# An antibody Fv against a bacterial MmcQ/YjbR family protein

The binder covered a patch of strands and loops on a bacterial MmcQ/YjbR family DNA-binding protein. On one side, strands bearing aspartate, lysine and methionine lay beside a loop tryptophan. On the other, a proline-containing stretch presented a tyrosine, an arginine and a histidine. All structures and binding changes described here were computed, not measured.

Target sequence: MNIETLQTICSAFPKVTEDIKWGDHLCFLIGEKMFCVGSLSTNFTCSFKASDEDFVTLTERPSIIPAPYMARHKWVLIEEPSALTLQEWEFYVTKSYQLVKSKLPKKYQ

Starting Fv: VH: QVQLVQSGAEVKKPGASVKVSCKAFGYTFLLELTHWVRQAPGQGLEWVGWIFGLNGKTNYAQKFQGRVTMTRDTSISTAYMELSRLRSDDTAVYYCARPDDEYLEFDIWGQGTMVTVSS VL: DIQMTQSPSSVSASVGDRVTIACRASESVGEDLNWYQQRPGKAPQLLIYAASTLLSGVPSRFSGSGSGTDFTLTINSLQPEDFATYYCQQSRYPPSTFGGGTKLEIK

Computed backbone of the complex, before any changes:
């Protein structure tokens, strides 16, 4: 897992846009709301929105913490690529997209 | 109710240090960043740095590198900012504040702590 | 660092007036621009985030607009409690930086 693989996963979803924030983070958006953020630094990190249940279970795992700024909104930070398998990366990033999209006005869906 | 309560005013001489406390109420301190912002008399707002409650990681504005130290005590939900080698232009009200989401909007502010540096 | 320039530095206005405050960033900050009100002797209070989104509980006479480098805070039908200093803040690039403030004085 790296930023190019993350971008491939995220760009496959309908109506996704990108923005670079804070100088060095690639943000993936649906309806102007972020659902996934990858670092552009040499040490890949990634944050995304989790369900209430997944937030609890994921943050109990090594190298997965509540995301700074966004923890109250149930975002997790994956501190290294090996903290998730590729299958888990696809599953949780897809779920993040769906969670954020489901709360948007119908016109963005 | 969510709030930040700061320690009282301080008067210091040049060359001394000051340590300001900021106690969090009504939210999970571990999950949040605490930012520090100062305001010299009659002047605007200047960002000093932040500390993360969970792991104590800090980030300081370049102007304060080497003079500021931020710490926290998670058992009492309290953040601290220490500024050393004080000079008269460090005279200011020091605020702690909590950011929200990707816009870094500060939705909760402490009441401020006046630090006066005079000989 | 991103320099934030507010204008005017002060303005005198009467109750009921419409007041417009400008904020300019030295580089594009997208919509990552927040507005604060600070009454004398008090901490700043958030009014607007994401350039135009009012915080819950802020009166509808306040509005924000703009993107990129140029932003505006507008107060329609100025009230006595609006006597304060207003600050913009960019949050797109570290370090986050504030404008110099606009002091609003009621005639």
């Amino acid at each position: 897992m790296n930023i190019e693989t993350l971008q491939t996963i995220c760009s496959a979803f309908p109506k996704v846009t990108e923005d670079i924030k804070w100088g060095d983070h690639l943000c993936f958006l649906i309806g102007e709301k972020m659902f996934c953020v990858g670092s552009l630094s040499t040490n890949f990190t990634c944050s995304f929105k989790a369900s209430d249940e997944d937030f609890v279970t994921l943050t109990e795992r090594p190298s997965i913490i509540p995301a700074p700024y966004m923890a109250r909104h149930k975002w997790v930070l994956i501190e290294e690529p090996s903290a998730l398998t590729l299958q888990e990366w696809e599953f949780y990033v897809t779920k993040s997209y769906q969670l954020v999209k489901s709360k948007l006005p119908k016109k963005y869906q | 109710q969510v709030q930040l309560v700061q320690s009282g005013a301080e008067v210091k001489k040049p060359g001394a240090s000051v340590k300001v406390s900021c106690k969090a109420f009504g939210y999970t301190f571990l999950l949040e960043l605490t930012h520090w912002v100062r305001q010299a008399p009659g002047q605007g707002l200047e960002w000093v740095g932040w500390i993360f409650g969970l792991n104590g990681k800090t980030n300081y504005a370049q102007k304060f590198q080497g003079r500021v130290t931020m710490t926290r005590d998670t058992s009492i939900s309290t953040a601290y900012m220490e500024l050393s080698r004080l000079r008269s232009d460090d005279t200011a009200v020091y605020y702690c504040a909590r950011p929200d989401d990707e816009y870094l909007e500060f939705d909760i502010w402490g009441q401020g702590t006046m630090v006066t540096v005079s000989s | 660092d991103i320099q934030m320039t507010q204008s005017p530095s002060s303005v005198s206005a009467s109750v009921g007036d419409r007041v417009t405050i400008a904020c300019r960033a030295s580089e594009s900050v997208g919509e990552d621009l927040n507005w604060y009100q600070q009454r004398p002797g008090k901490a700043p209070q958030l009014l607007i985030y994401a350039a135009s989104t009012l915080l819950s509980g802020v009166p509808s006479r306040f509005s924000g607009s703009g993107s990129g480098t140029d932003f505006t805070l507008t107060i329609n039908s100025l009230q006595p409690e609006d006597f304060a200093t207003y600050y913009c803040q960019q949050s797109r690039y570290p370090p986050s930086t504030f404008g110099g403030g606009t002091k609003l004085e009621i005639k």

Binder residues carry the prefix H: for the heavy chain or L: for the light chain, and residues without a prefix belong to the target. Numbering is sequential along each chain rather than by an antibody scheme. Each step was made from the best design so far and compared with it.

## CDR-H3 and the charged contacts

In step 1, H:Glu102Arg was predicted to impair binding severely. The glutamate, in CDR-H3, had rested against Trp22 and Met34 and made a backbone hydrogen bond to Trp22. With arginine, the complex could not be modelled reliably. A positive side chain may have been unwelcome so near the target's Lys21, and the glutamate stayed.

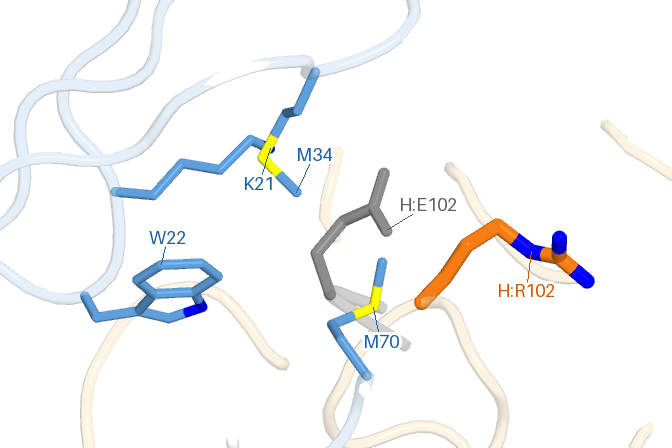
H:Glu102Arg beside Lys21, Trp22, Met34 and Met70, with the old side chain in gray, the new one in orange and target residues in blue. The close-ups each come from a single predicted structure, whose polar contacts are dashed; some don't hold up in repeat predictions, and the text doesn't count them.

Step 2, H:Asp101Gly, was predicted to improve binding and was carried forward. Glycine gave up the aspartate's packing against Met70 but preserved the main-chain hydrogen bond with Tyr69, which needs no side chain. Nearby, H:Glu102 gained a salt bridge to Lys21, and L:Arg92 no longer sat close to that like-charged lysine. Glycine's flexibility may have let the loop settle with its charges better paired.

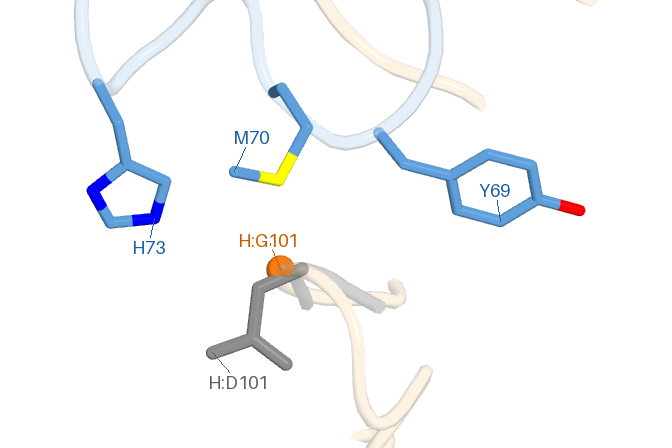
H:Asp101Gly with Tyr69, Met70 and His73 of the target.

H:Asp100Leu, in step 3, was predicted to impair binding greatly. The aspartate had lain against Arg72, formed a salt bridge with it and hydrogen-bonded to His73. Leucine is similar in size, but its side chain can make neither polar interaction. That was the likely cost, although the variant gave no dependable structure to inspect.

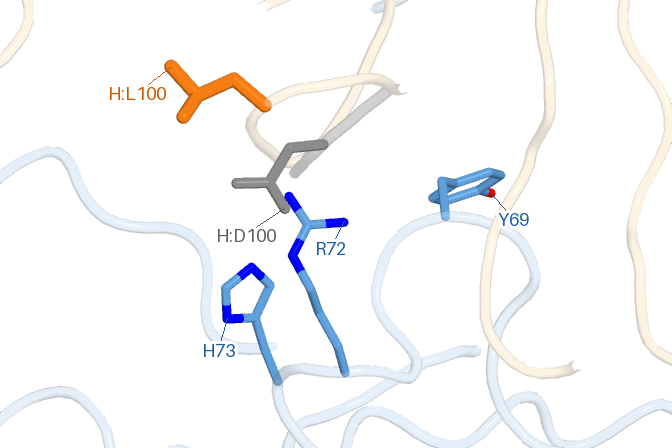
H:Asp100Leu near Tyr69, Arg72 and His73.

Step 4 made H:Glu32Val in CDR-H1, which was also predicted to impair binding by a wide margin. This glutamate had been another partner of Arg72, through both packing and a salt bridge, and the valine variant could not be placed on the target with confidence. Together with step 3, this suggested that Arg72 favored acidic neighbors over hydrophobic ones. Both acids were retained.

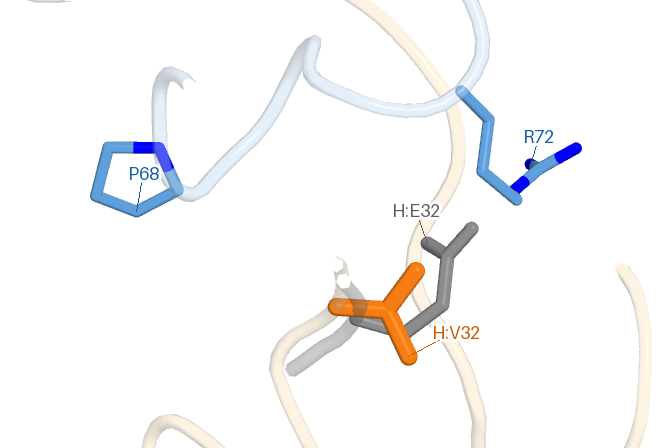
H:Glu32Val with Pro68 and Arg72.

In step 5, H:Tyr103Glu was predicted to impair binding heavily and was dropped. The tyrosine had only grazed Lys21, and no reliable complex emerged with glutamate, so the contacts did not explain the loss. The ring may have supported the shape of CDR-H3, or another acid may have been too much for an already acidic loop.

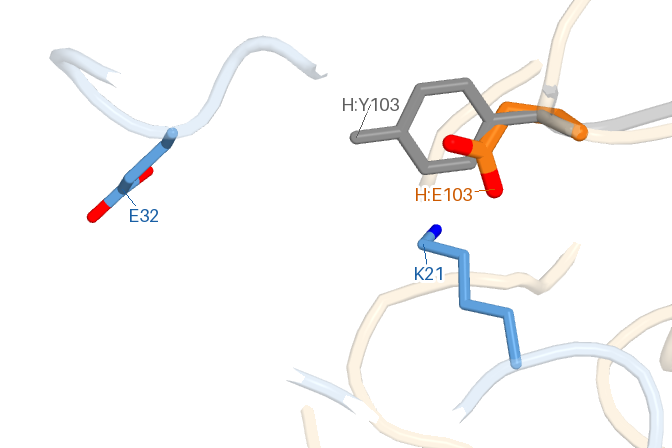
H:Tyr103Glu alongside the target's Lys21 and Glu32.

## The heavy-chain loops around Pro66 and Tyr69

Step 6 paired H:Phe52Tyr with L:Pro94Val and was predicted to improve binding, so both entered the best design so far. In CDR-H2, tyrosine kept the ring's contact with Pro68 and added a hydrogen bond to the backbone of Pro66, a natural use for its hydroxyl. In CDR-L3, valine leaned on Trp22 as proline had. The new bond was a plausible source of the gain, but neither substitution was tested alone.

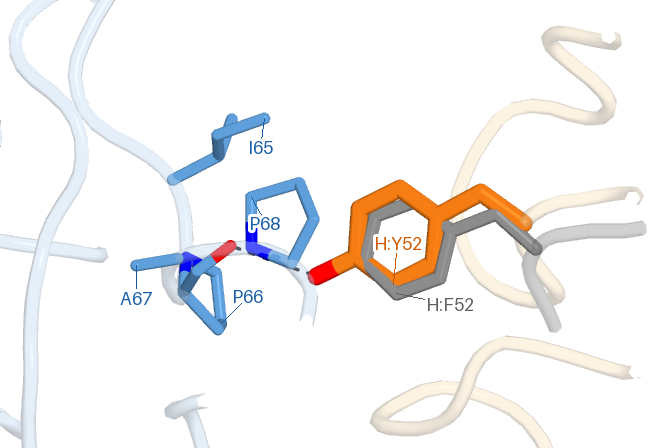
H:Phe52Tyr beside Ile65, Pro66, Ala67 and Pro68.

Step 7 combined H:Gly101Asp and H:Tyr103Asp, a pair predicted to impair binding sharply. Beforehand, the glycine had bonded to the Tyr69 backbone, and the tyrosine had brushed the target's Lys21 and Glu32. Afterward, the binding mode was uncertain. The pair undid step 2 and again put an acid at H:103, where Glu32 might repel it, so either change could have contributed.

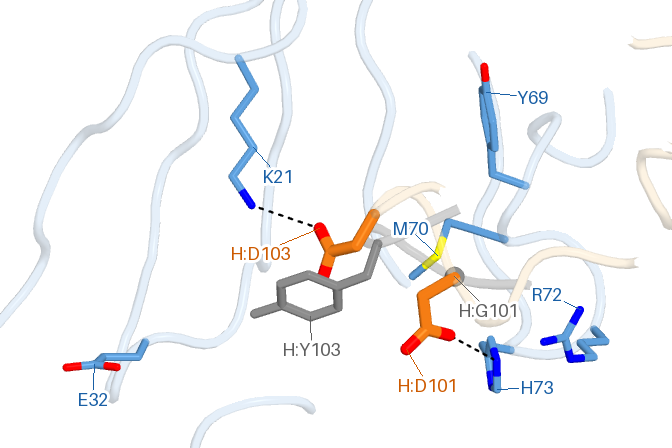
H:Gly101Asp and H:Tyr103Asp among Lys21, Glu32, Tyr69, Met70, Arg72 and His73.

H:Leu33Val and L:Ser96Pro, made together in step 8, were predicted to impair binding and were not kept. Valine in CDR-H1 touched Pro68 and Tyr69 just as leucine had, while neither residue at L:96, in CDR-L3, made lasting contact with the target. Elsewhere, H:Leu31 lost its contact with Ala71, and H:Glu102 gained a salt bridge to Lys33. These mixed changes did not show which substitution was responsible.

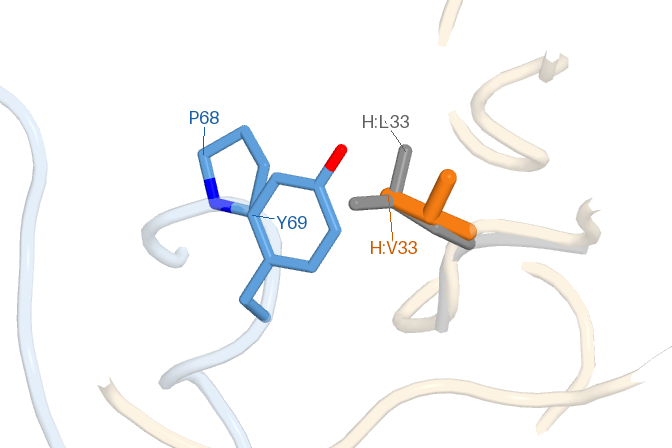
H:Leu33Val against Pro68 and Tyr69.

In step 9, H:Pro99Gly was predicted to impair binding. This CDR-H3 proline had packed against Tyr69 and made a backbone hydrogen bond to Arg72, whereas glycine held on to neither. H:His35 also lost its hydrogen bond and packing with Tyr69, although H:Glu102 again reached Lys33. The rigid proline, which stayed, probably helped organize the pocket around Tyr69.

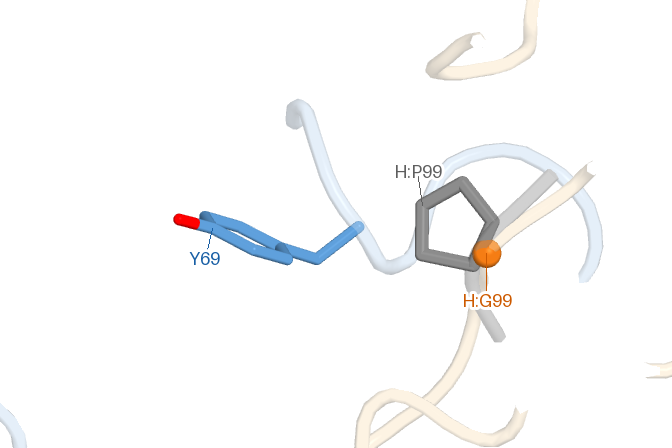
H:Pro99Gly next to Tyr69.

Step 10 introduced H:Leu31Asn and H:Asp100Tyr, which together were predicted to impair binding. Asparagine in CDR-H1 preserved the contacts with Pro66 and Ala71. Tyrosine made only a backbone hydrogen bond to Arg72, giving up the aspartate's packing, salt bridge and bond to His73. Tyr69 lost its hydrogen bonds with H:His35 and H:Gly101 and its packing with H:Leu104. Meanwhile, H:Tyr103 came to rest on Trp22 and Tyr69, and L:Asp32 approached the like-charged Asp19. A cost from removing the aspartate would agree with step 3, but the pair could not be separated, and both were discarded.

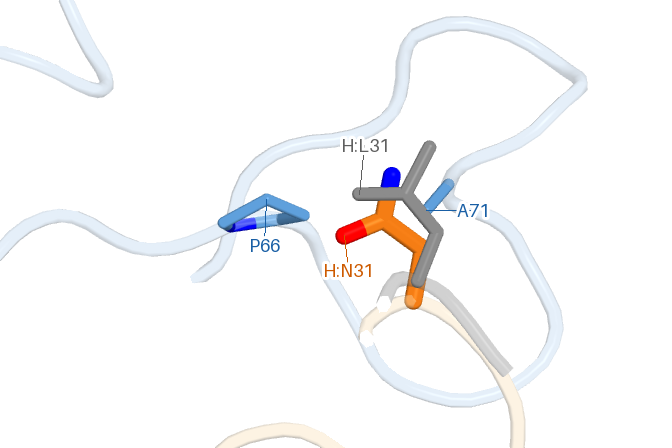
H:Leu31Asn with Pro66 and Ala71.

## CDR-L3 and CDR-H1, on either side of the patch

L:Arg92Met, in step 11, was predicted to impair binding strongly. The CDR-L3 arginine had formed a salt bridge with Asp19, a hydrogen bond to the Ile20 backbone and a main-chain bond with Trp22. Methionine replaced all of these with packing against Lys21, and L:Val94 came off Trp22. A new backbone hydrogen bond from H:Glu102 to Lys21 evidently did not compensate. This polar stretch appeared to suit a long, positive hydrogen-bond donor.

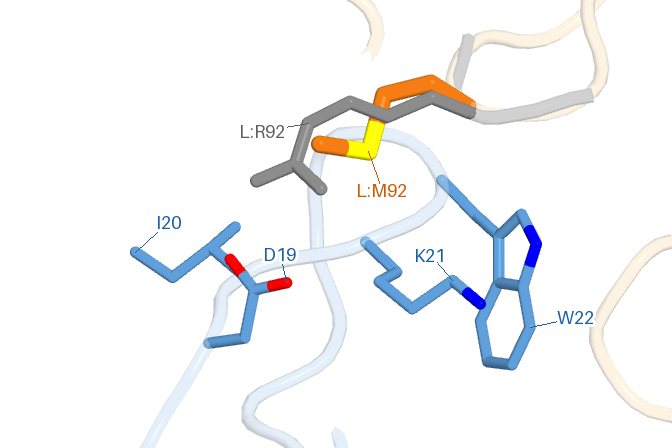
L:Arg92Met beside Asp19, Ile20, Lys21 and Trp22.

Step 12 tested H:Leu33Val alone, and binding was predicted to stay about the same. The smaller side chain still reached Pro68 and Tyr69, but with no advantage, leucine remained. By inference, the loss in step 8 came from L:Ser96Pro or from the combination, perhaps because proline constrained CDR-L3.

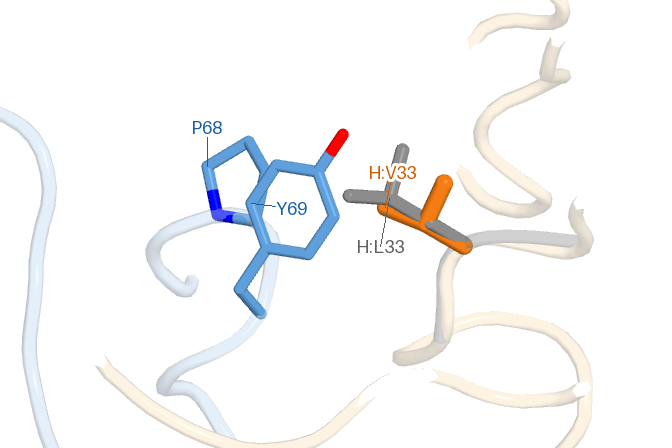
H:Leu33Val with the target's Pro68 and Tyr69.

In step 13, H:Leu33Phe with L:Arg92His was predicted to impair binding severely. Phenylalanine still lay against Pro68 and Tyr69. Histidine kept the hydrogen bonds to Ile20 and Trp22 and touched Lys21, but the Asp19 salt bridge was gone, as in step 11. Also lost were the packing of H:His35 on Tyr69, the bond from H:Tyr52 to Pro66 and the contact of H:Leu54 with Ile65. Both the missing charge and crowding by the phenyl ring may have mattered, and neither substitution was kept.

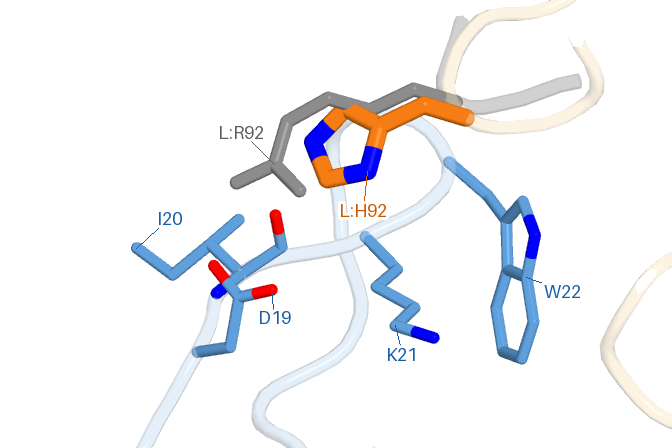
L:Arg92His near Asp19, Ile20, Lys21 and Trp22.

## Around Arg72, Ala71 and Trp22

Step 14 joined H:Arg98Gly to L:Ser91Ala and was predicted to impair binding greatly. The arginine, at the base of CDR-H3, had packed against Arg72 despite their shared charge, and the CDR-L3 serine had made a backbone hydrogen bond to Trp22. The variant yielded no trustworthy arrangement and was set aside. Removing an apparent repulsion may have cost the loop its support, though the serine's replacement could also have been at fault.

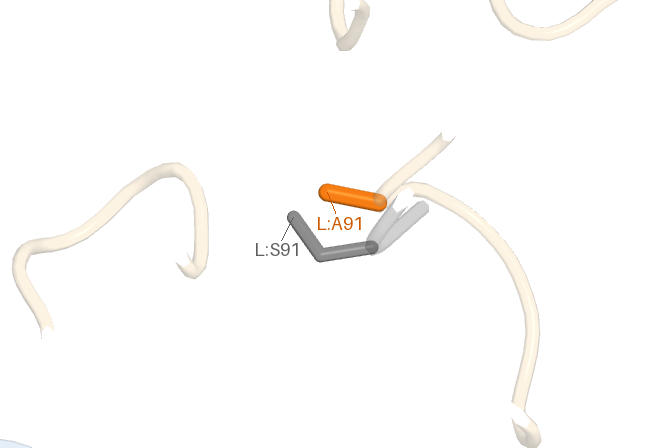
L:Ser91Ala, with no target residue near enough to be drawn.

H:Leu31Ala, in step 15, was predicted to impair binding. Leucine had covered Pro66 and Ala71, while alanine only just reached Ala71. A methyl group was probably too short to span this nonpolar surface, and leucine was retained.

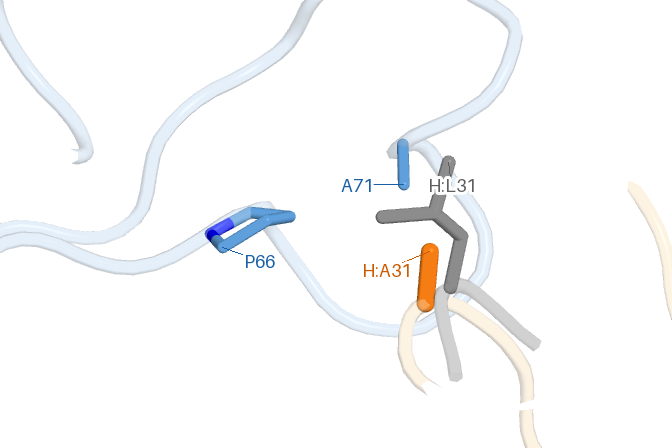
H:Leu31Ala beside Pro66 and Ala71.

In step 16, H:Leu104Arg was predicted to improve binding greatly and was kept. Leucine at this CDR-H3 position had touched only Tyr69, whereas arginine packed against both Tyr69 and Trp22. Its length and flat, positive tip suit aromatic rings, so a cation–π interaction was a reasonable inference. H:Glu102 also gained the salt bridge to Lys33, but that bridge had appeared in steps 8 and 9 and was unlikely to explain the gain alone.

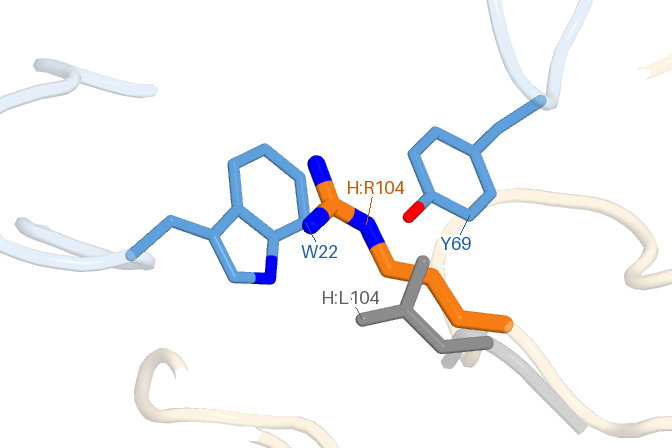
H:Leu104Arg with Trp22 and Tyr69.

## The whole interface

The best design overall came from step 16 and carried H:Phe52Tyr, H:Asp101Gly, H:Leu104Arg and L:Pro94Val. Together, these were predicted to improve binding greatly over the start, and the interface was modelled with confidence.

Final Fv: VH: QVQLVQSGAEVKKPGASVKVSCKAFGYTFLLELTHWVRQAPGQGLEWVGWIYGLNGKTNYAQKFQGRVTMTRDTSISTAYMELSRLRSDDTAVYYCARPDGEYREFDIWGQGTMVTVSS VL: DIQMTQSPSSVSASVGDRVTIACRASESVGEDLNWYQQRPGKAPQLLIYAASTLLSGVPSRFSGSGSGTDFTLTINSLQPEDFATYYCQQSRYVPSTFGGGTKLEIK

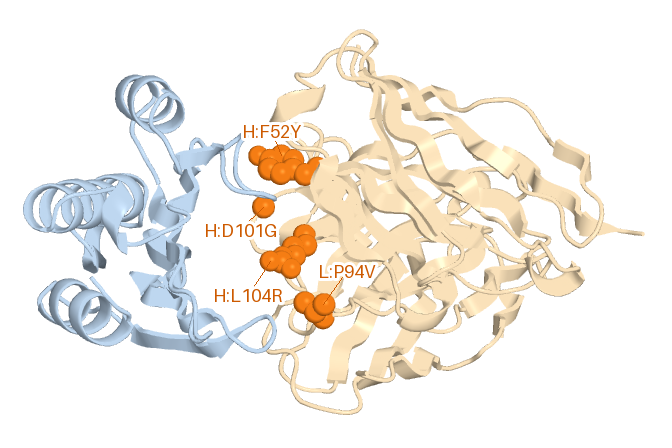
The whole final complex, with the target in pale blue, the binder in pale orange and the side chains that differ from the start as orange spheres.

The predictions favored a binder that enclosed the target's aromatic residues. Tyr69 was surrounded by H:His35, a rigid H:Pro99, the backbone of H:Gly101 and an aliphatic residue at H:33, either leucine or valine. Arginine at H:104 spanned Tyr69 and Trp22, while CDR-L3 also held the tryptophan. Near Pro66, the predictions preferred leucine to alanine at H:31, and favored a hydrogen-bonding tyrosine at H:52 in company with L:Val94.

Around this core they favored complementary charges: acids at H:32 and H:100 for Arg72, glutamate at H:102 near the lysines, and arginine at L:92 for Asp19. They argued against neutralizing or reversing those charges, putting an acid at H:103 or loosening H:99 to glycine. Proline at L:96 and the joint replacement of H:Arg98 and L:Ser91 also looked best avoided, although that evidence came from paired substitutions.